The target, a DUF4258 domain-containing protein: MNNPHRLTKADLDTVRISRHAREVMARRAIAEVDVARTLVNGSSHPHKGLRRYILGDLCVVFAPDDRVVVTVLLFTEERWTDEDARRR

The starting antibody Fv: VH: QVQLVQSGAEVKKPGASVKVSCKASGYTFTDYDMHWVRQAPGQGLEWMGYIDPGNGETSYHQNFKDRVTMTRDTSISTAYMELSRLRSDDTAVYYCARSLLHSFLKSGMAIWGQGTTVTVSS VL: DIVMSQSPSSLSASVGDRVTITCKSSQSLYWPFKRTYLLAWYQQKPGKSPKLLIYWASKRASGVPDRFSGSGSGTDFTLTISSLQPEDFATYYCQQAKKGYTFGQGTKLEIK

A model of the two together, with the target as the first chain:
């Protein structure tokens, strides 16, 4: 049975990364290939109207209706920043 | 020394099938898409499809979708393209080509095999 | 399918000339994920495999001389060779990677 929330590599054609997510990626040295791998191969979990894709230490927060990566999180990091909280 | 080495030239009759191999070396085979591109004599380049060697997923151009099968054997870092129900206008040089970047990022085709000439004649 | 059209189909030029080859796609090649365009340029000499020159419309591949440059956006793209060298006489192809990986029909660049 296919997972209805699974993204394929082709689905990435229309995904964009928000300015906030890119800023977080730059600060935490997260590459775009790591985000792509997580969206395609990661486990998918609903969270407050968004979806979290998780692979290893990386969590990609995705807005499925807008097809945008809202932010990224590293589970080995400290707590979310105030900025990350405001972007929820 | 990233390298793609293809199998030798083939001569086939119409209606037969051909399977061309492409052995990769010098990089992690499962990290990069492998494309197949053909070129008929005096003609341009024609993309046939690709395989993701990491998971075996394929994408074929509509013109070949019902006649082409792309596979790989990760234990020997080798990709294969099989074209069935051959016609004389399938006479071409067939190339394998590796993507420039990791398979999750769309990019150009940076590493090319030497080409395999397939001749289809009655 | 995305149709790729190159112009001219062929041209003659002299060593030292500046040449421009254009490529049009039937749909935008914009890729929001990388904020770039999925357009590549290749060079091919007779009897040889193609060589990647440019990817993402304007990024020069490793080892490609800086006289080769790519530009454009949306559906309109250009390869420029700023000062032709004897080794630049070849056939040039554009290629989209937005939906599949289709090539333009090619532009043959010959010595005048």
């Amino acid at each position: 049975m296919n997972n209805p929330h699974r993204l394929t590599k082709a689905d990435l054609d229309t995904v964009r990364i928000s300015r906030h997510a890119r800023e977080v990626m730059a600060r935490r040295a997260i590459a775009e290939v790591d985000v792509a791998r997580t969206l395609v191969n990661g486990s998918s979990h609903p969270h407050k109207g968004l979806r979290r894709y998780i692979l290893g230490d990386l969590c990609v927060v995705f807005a499925p209706d807008d097809r945008v990566v809202v932010t990224v999180l590293l589970f080995t990091e400290e707590r979310w920043t105030d900025e990350d909280a405001r972007r929820r | 020394q990233v390298q793609l080495v293809q199998s030798g030239a083939e001569v086939k009759k119409p209606g037969a099938s051909v399977k061309v191999s492409c052995k990769a070396s010098g990089y992690t085979f499962t990290d990069y898409d492998m494309h197949w591109v053909r070129q008929a004599p005096g003609q341009g380049l024609e993309w046939m499809g690709y395989i993701d060697p990491g998971n075996g997923e394929t994408s074929y151009h509509q013109n070949f979708k019902d006649r082409v099968t792309m596979t790989r054997d990760t234990s020997i870092s080798t990709a294969y393209m099989e074209l069935s129900r051959l016609r004389s206008d399938d006479t071409a040089v067939y190339y394998c080509a590796r993507s420039l970047l990791h398979s999750f990022l769309k990019s150009g085709m940076a590493i090319w095999g030497q080409g395999t000439t397939v001749t289809v004649s009655s | 399918d995305i149709v790729m059209s190159q112009s001219p189909s062929s041209l003659s030029a002299s060593v030292g000339d500046r040449v421009t080859i254009t490529c049009k796609s039937s749909q935008s090649l914009y890729w929001p994920f990388k904020r770039t365009y999925l357009l590549a340029w290749y060079q091919q000499k007779p009897g040889k495999s193609p060589k990647l020159l440019i990817y993402w419309a304007s990024k020069r591949a490793s080892g490609v001389p800086d006289r080769f440059s790519g530009s454009g956006s949306g559906t309109d793209f250009t390869l420029t060779i700023s000062s032709l060298q004897p080794e630049d006489f070849a056939t040039y192809y554009c290629q989209q990677a937005k939906k599949g990986y289709t090539f333009g029909q090619g532009t043959k660049l010959e010595i005048k």

The site was largely helical, with a loop segment at V15, R16 and I17. Residues are numbered sequentially along each chain, and those of the antibody are marked heavy-chain or light-chain. All structures and effects on binding were the estimates of a predictive model, not measurements.

In CDR-H3, heavy-chain F104 lay against the target's K9, A36, R37 and V40, while heavy-chain H102 and L105 met V33. In CDR-L1, light-chain F33 rested among the target's V15, I17, E32, V35 and A36. Salt bridges joined heavy-chain D33 and D52 to the target's K9, heavy-chain E57 to R6, heavy-chain K106 to D13, and light-chain K34 to E32.

The first mutant carried light-chain P32->Q, which was predicted to hinder binding. The proline had rested against the target's R16, and with glutamine the complex could not be modelled reliably. Proline restricts its own backbone, so it may have held CDR-L1 in a shape suited to the site.

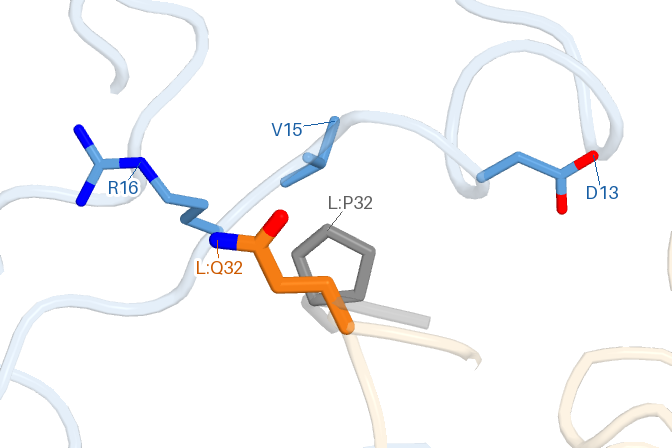
Light-chain P32->Q near the target's V15 and R16, with the old side chain gray, the new one orange and target residues blue. Only one of the repeated predictions is pictured each time, with dashes for its possible hydrogen bonds; only those that persist from model to model count as bonds in the text.

For heavy-chain F104->P, the prediction was, in a word, neutral. Proline kept the phenylalanine's partners and also reached the target's L12. New contacts formed around target K9, including a hydrogen bond from light-chain Y101, but heavy-chain D52 lost its salt bridge and heavy-chain H102 left V33. Gains and losses may have cancelled, and the starting sequence remained the working design.

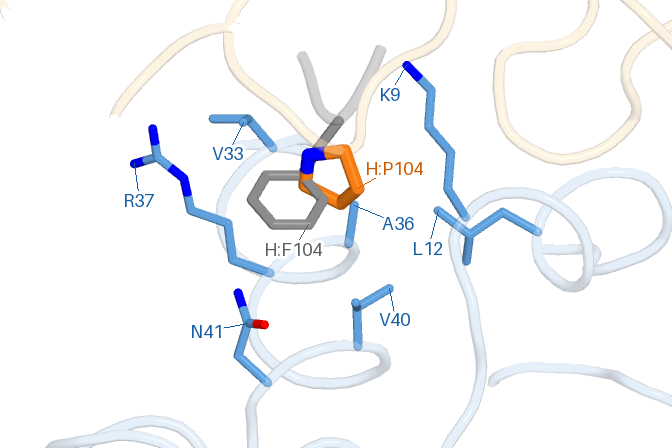
Heavy-chain F104->P among the target's K9, L12, A36, R37 and V40.

Carrying heavy-chain L105->V, the antibody had a weaker predicted interaction than the working design. Leucine had touched the target's V33, whereas the mutant had no dependable placement. Valine is shorter and branches nearer the backbone, so it perhaps could not reach that nonpolar surface.

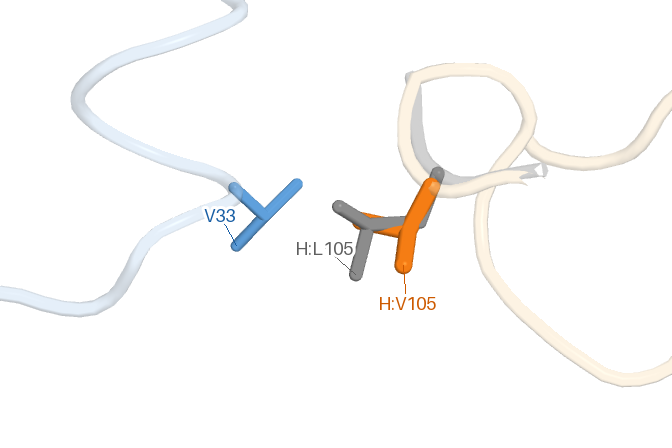
Heavy-chain L105->V beside the target's V33.

Together, heavy-chain F104->W and light-chain F33->W hindered binding in the model. Both phenylalanines had been closely surrounded by target residues, including A36, and no trustworthy arrangement emerged with the larger rings. Crowding was a plausible cause, although this mutant could not show at which position.

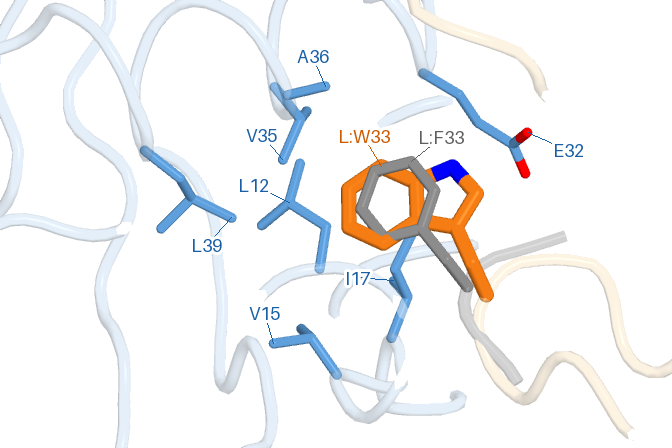
Light-chain F33->W, one of the paired substitutions, near the target's V15, I17, V35 and A36.

Light-chain R35->Q was best summed up as neutral in its computed effect. Arginine had placed a positive charge close to the target's R22, while glutamine kept the contact and added a hydrogen bond. The apparently better chemistry brought no clear advantage, and arginine stayed.

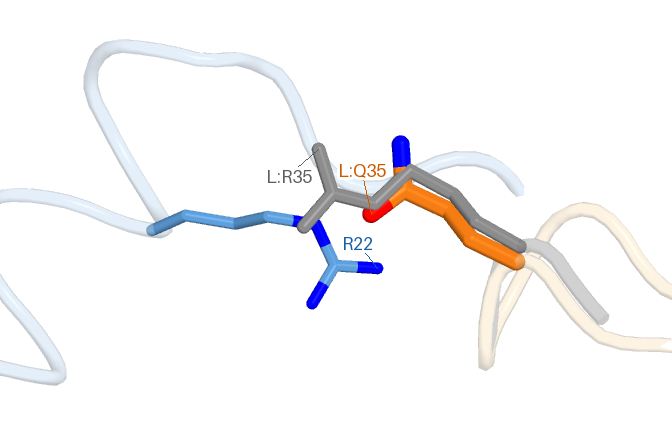
Light-chain R35->Q beside the target's R22.

With light-chain K34->T, the predicted interaction was far stronger, and this mutant became the working design. Threonine still lay against the target's E32 but gave up the lysine's salt bridge, so the contacts did not explain the gain. One possibility was that the ion pair had not repaid the cost of immobilizing a long, charged side chain and stripping away its water.

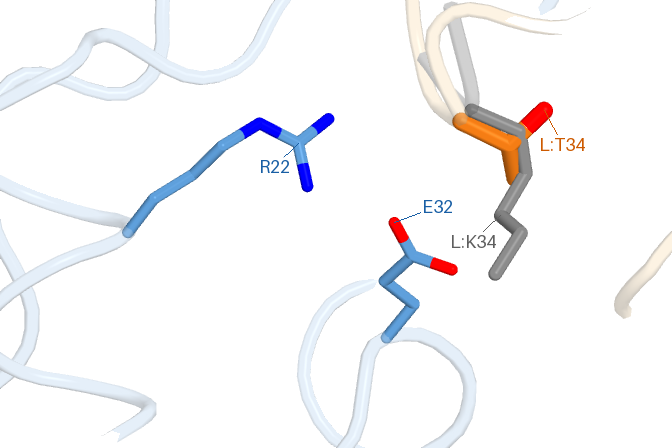
Light-chain K34->T with the target's R22 and E32.

On this background, heavy-chain F104->P with light-chain R35->G was expected to hinder binding. Proline again reached the target's L12, and heavy-chain D52 again lost its bridge to K9. Glycine only grazed target R22, although light-chain P32 and F33 gained contacts. Since the proline alone had been neutral earlier, suspicion fell on the glycine's lost packing or added flexibility, but that substitution was never tested separately.

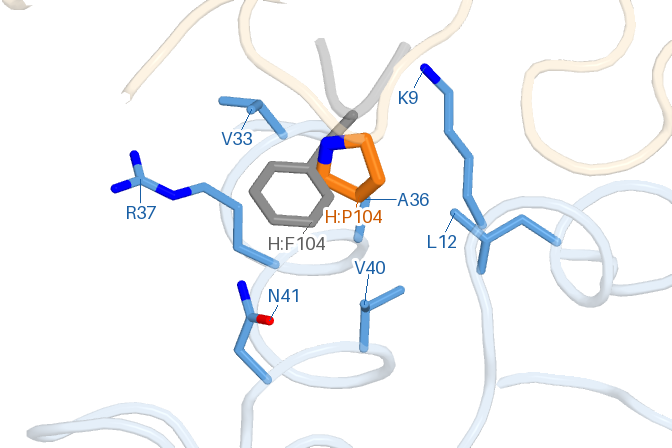
Heavy-chain F104->P, one of the paired substitutions, with the target's K9, L12, A36 and V40.

For light-chain F33->M with light-chain T34->H, the computed verdict was far worse. Besides its nonpolar packing, the phenylalanine had made backbone hydrogen bonds to the target's V15 and R22, and the threonine had touched E32. The mutant could not be placed with confidence. Flexible methionine may have been a poor substitute for a flat ring, though the histidine could also have contributed.

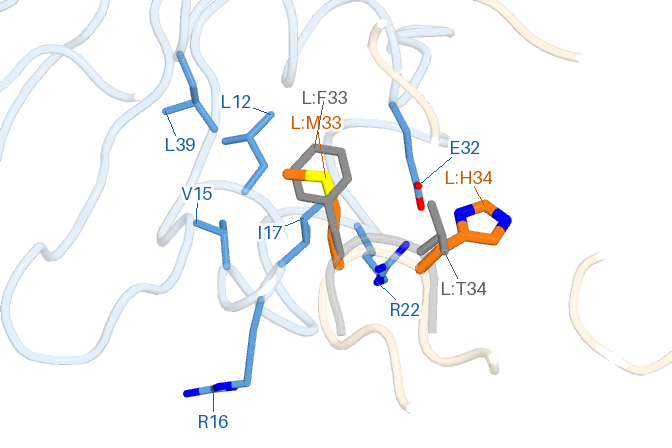
Light-chain F33->M and T34->H near the target's V15, I17, R22 and E32.

Bearing heavy-chain H102->W, the antibody formed a far weaker modelled interaction than the working design. Histidine had leaned on the target's V33, and tryptophan left the binding geometry uncertain. The position may have lacked room for a fused ring system.

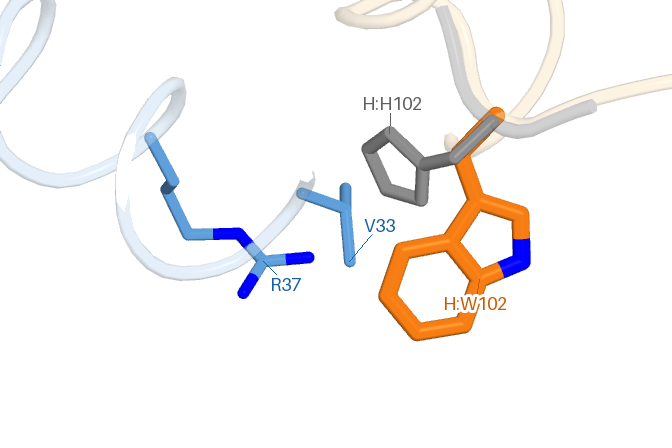
Heavy-chain H102->W beside the target's V33 and R37.

Heavy-chain H102->Q was predicted to be binding-neutral and was not retained. Glutamine only brushed the target's V33 and R37, while heavy-chain L105 gained contact with E32. Taken with the tryptophan result, this suggested that modest size mattered more here than the histidine ring itself.

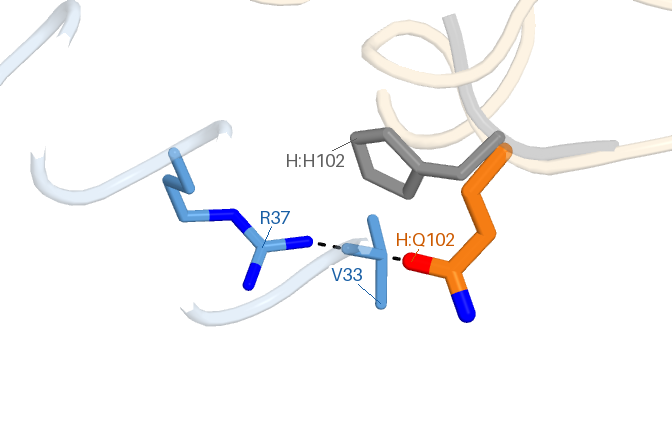
Heavy-chain H102->Q beside the target's V33 and R37.

The prediction for heavy-chain L105->F was, in a word, worse. The ring kept the contact with target V33 and extended to E32, and light-chain W31 gained a hydrogen bond to D13, while light-chain F33 lost touch with E32. These shifts did not clearly explain the decline. With valine also disfavored, the position seemed to suit leucine's particular length and shape.

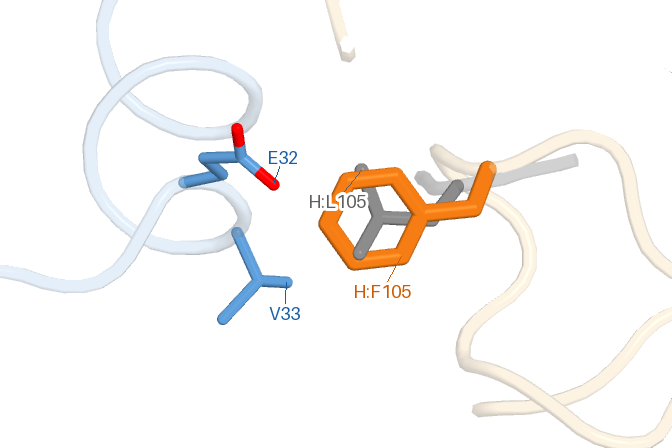
Heavy-chain L105->F with the target's E32 and V33.

With light-chain F33->W alone, the computed interaction was far weaker than that of the working design. Phenylalanine's fit between the target's loop and helix gave way to an unresolved placement. A larger ring may have been unable to sit there while preserving the backbone hydrogen bonds. This substitution could therefore have accounted for the earlier double-tryptophan result.

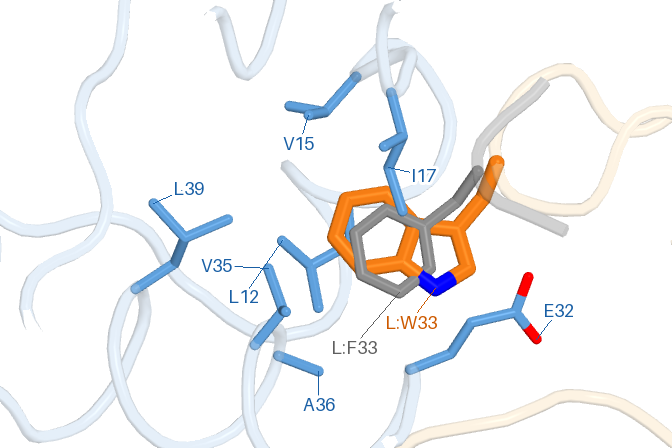
Light-chain F33->W among the target's V15, I17, E32, V35 and A36.

Light-chain P32->N was predicted to hinder binding severely. Asparagine kept the contact with target R16 and made hydrogen bonds to R22 and the backbone of I17, and heavy-chain E57 regained a bridge to R6. However, light-chain F33 lost its backbone pairing with target V15, and heavy-chain H102 left V33. As with glutamine, the likely cost was the loop shape set by proline, which new polar contacts apparently could not offset.

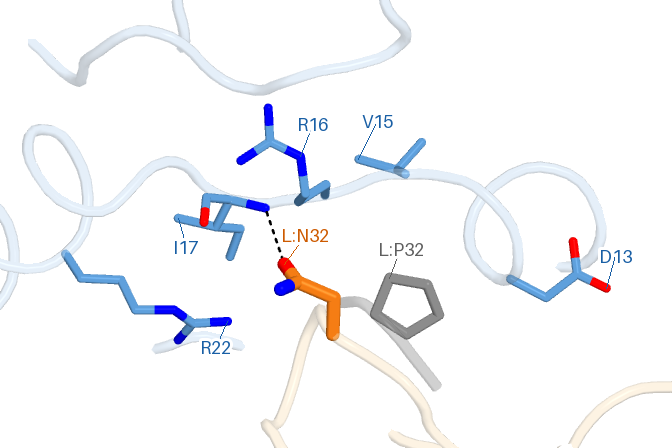
Light-chain P32->N near the target's V15, R16, I17 and R22.

Heavy-chain F104->L could be summed up as better in the model, and it entered the working design. Leucine met the same target residues, K9, A36, R37 and V40, so a change of partners was not the reason. A smaller, more adaptable nonpolar group may have fitted the helical surface more comfortably, consistent with proline's earlier indication that an aromatic ring was dispensable.

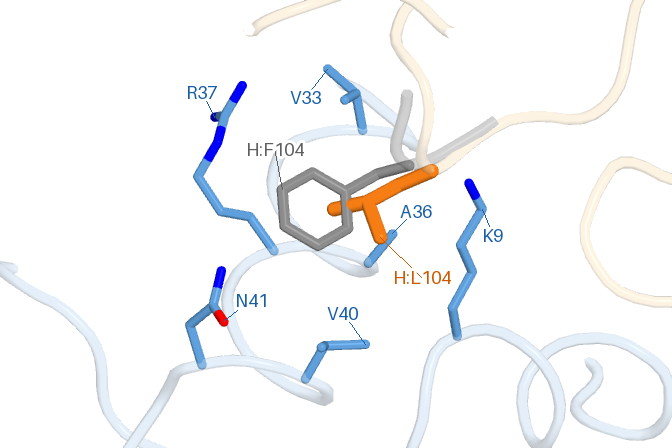
Heavy-chain F104->L among the target's K9, A36, R37 and V40.

Carrying light-chain W31->Y and T34->Q, the antibody had a stronger predicted interaction than the working design, and both substitutions were kept. Tryptophan had lain against the target's D13 and hydrogen-bonded to the backbone of L12, whereas tyrosine both touched and hydrogen-bonded to D13. Glutamine, like threonine, rested against target E32, which gained heavy-chain L105 as a partner and lost light-chain F33. A hydroxyl suits an aspartate, but the credit could not be divided between the substitutions.

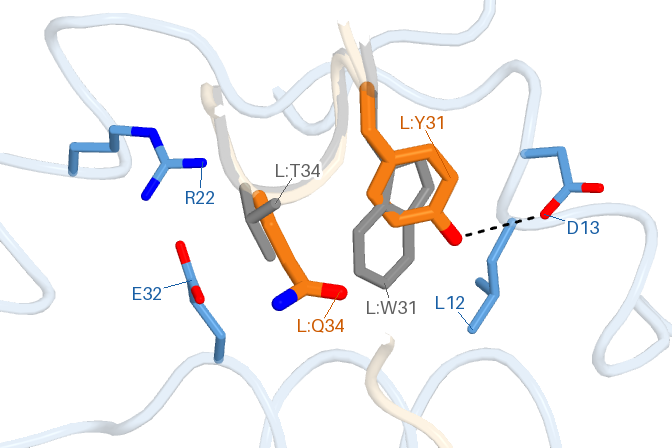
Light-chain W31->Y and T34->Q with the target's L12, D13, R22 and E32.

Light-chain Y31->R was binding-neutral by prediction, so tyrosine stayed. Arginine lay against the target's L12 and D13 and replaced the hydrogen bond to D13 with a salt bridge, while heavy-chain S103 lost its backbone hydrogen bond to K9. The aspartate seemed to accept either a neutral or a charged donor.

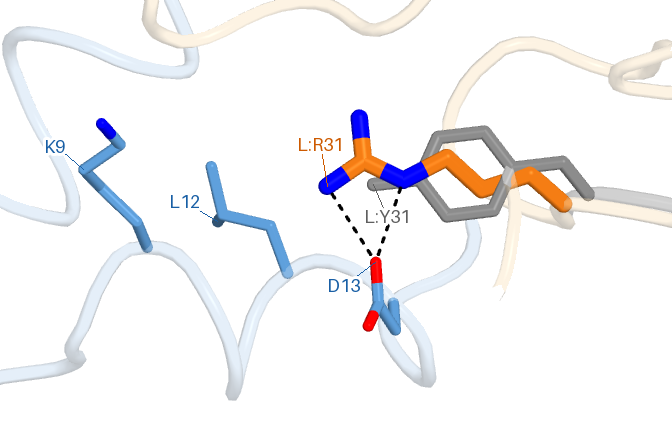
Light-chain Y31->R near the target's K9, L12 and D13.

The best design of the series combined heavy-chain F104->L with light-chain W31->Y and K34->Q, had a confidently modelled interface, and was predicted to bind far better than the start: VH: QVQLVQSGAEVKKPGASVKVSCKASGYTFTDYDMHWVRQAPGQGLEWMGYIDPGNGETSYHQNFKDRVTMTRDTSISTAYMELSRLRSDDTAVYYCARSLLHSLLKSGMAIWGQGTTVTVSS VL: DIVMSQSPSSLSASVGDRVTITCKSSQSLYYPFQRTYLLAWYQQKPGKSPKLLIYWASKRASGVPDRFSGSGSGTDFTLTISSLQPEDFATYYCQQAKKGYTFGQGTKLEIK

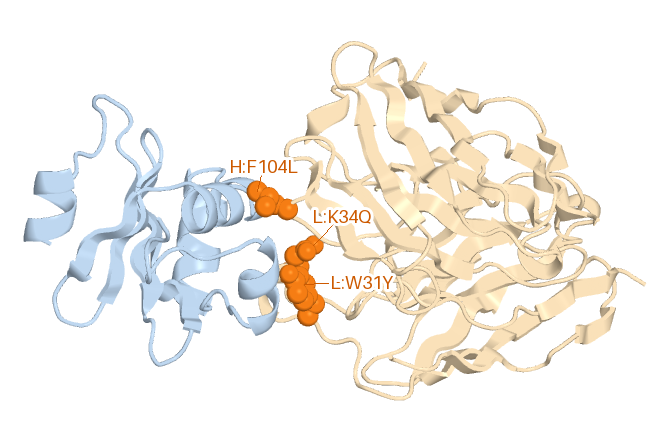
The whole final complex, with the target pale blue, the antibody pale orange, and heavy-chain L104 and light-chain Y31 and Q34 as orange spheres.

The predictions favored a binder with closely sized nonpolar groups in CDR-L1 and CDR-H3. Light-chain F33 sat among the target's V15, I17, V35 and A36 and paired with the V15 backbone, probably helped by the rigidity of light-chain P32. Leucine was preferred both at heavy-chain 104, against target K9, A36 and R37, and at heavy-chain 105, against E32 and V33. Around this core, the favored design offered heavy-chain D33 and D52 to the target's K9, and heavy-chain K106 and a hydrogen-bond donor at light-chain 31 to D13. Beside target E32, light-chain 34 did best with uncharged threonine or, alongside light-chain Y31, glutamine.

The predictions argued against tryptophan at light-chain 33 or heavy-chain 102, amides in place of light-chain P32, valine or phenylalanine at heavy-chain 105, and lysine at light-chain 34. At this site, side-chain fit and loop shape appeared to count for more than an added salt bridge or hydrogen bond.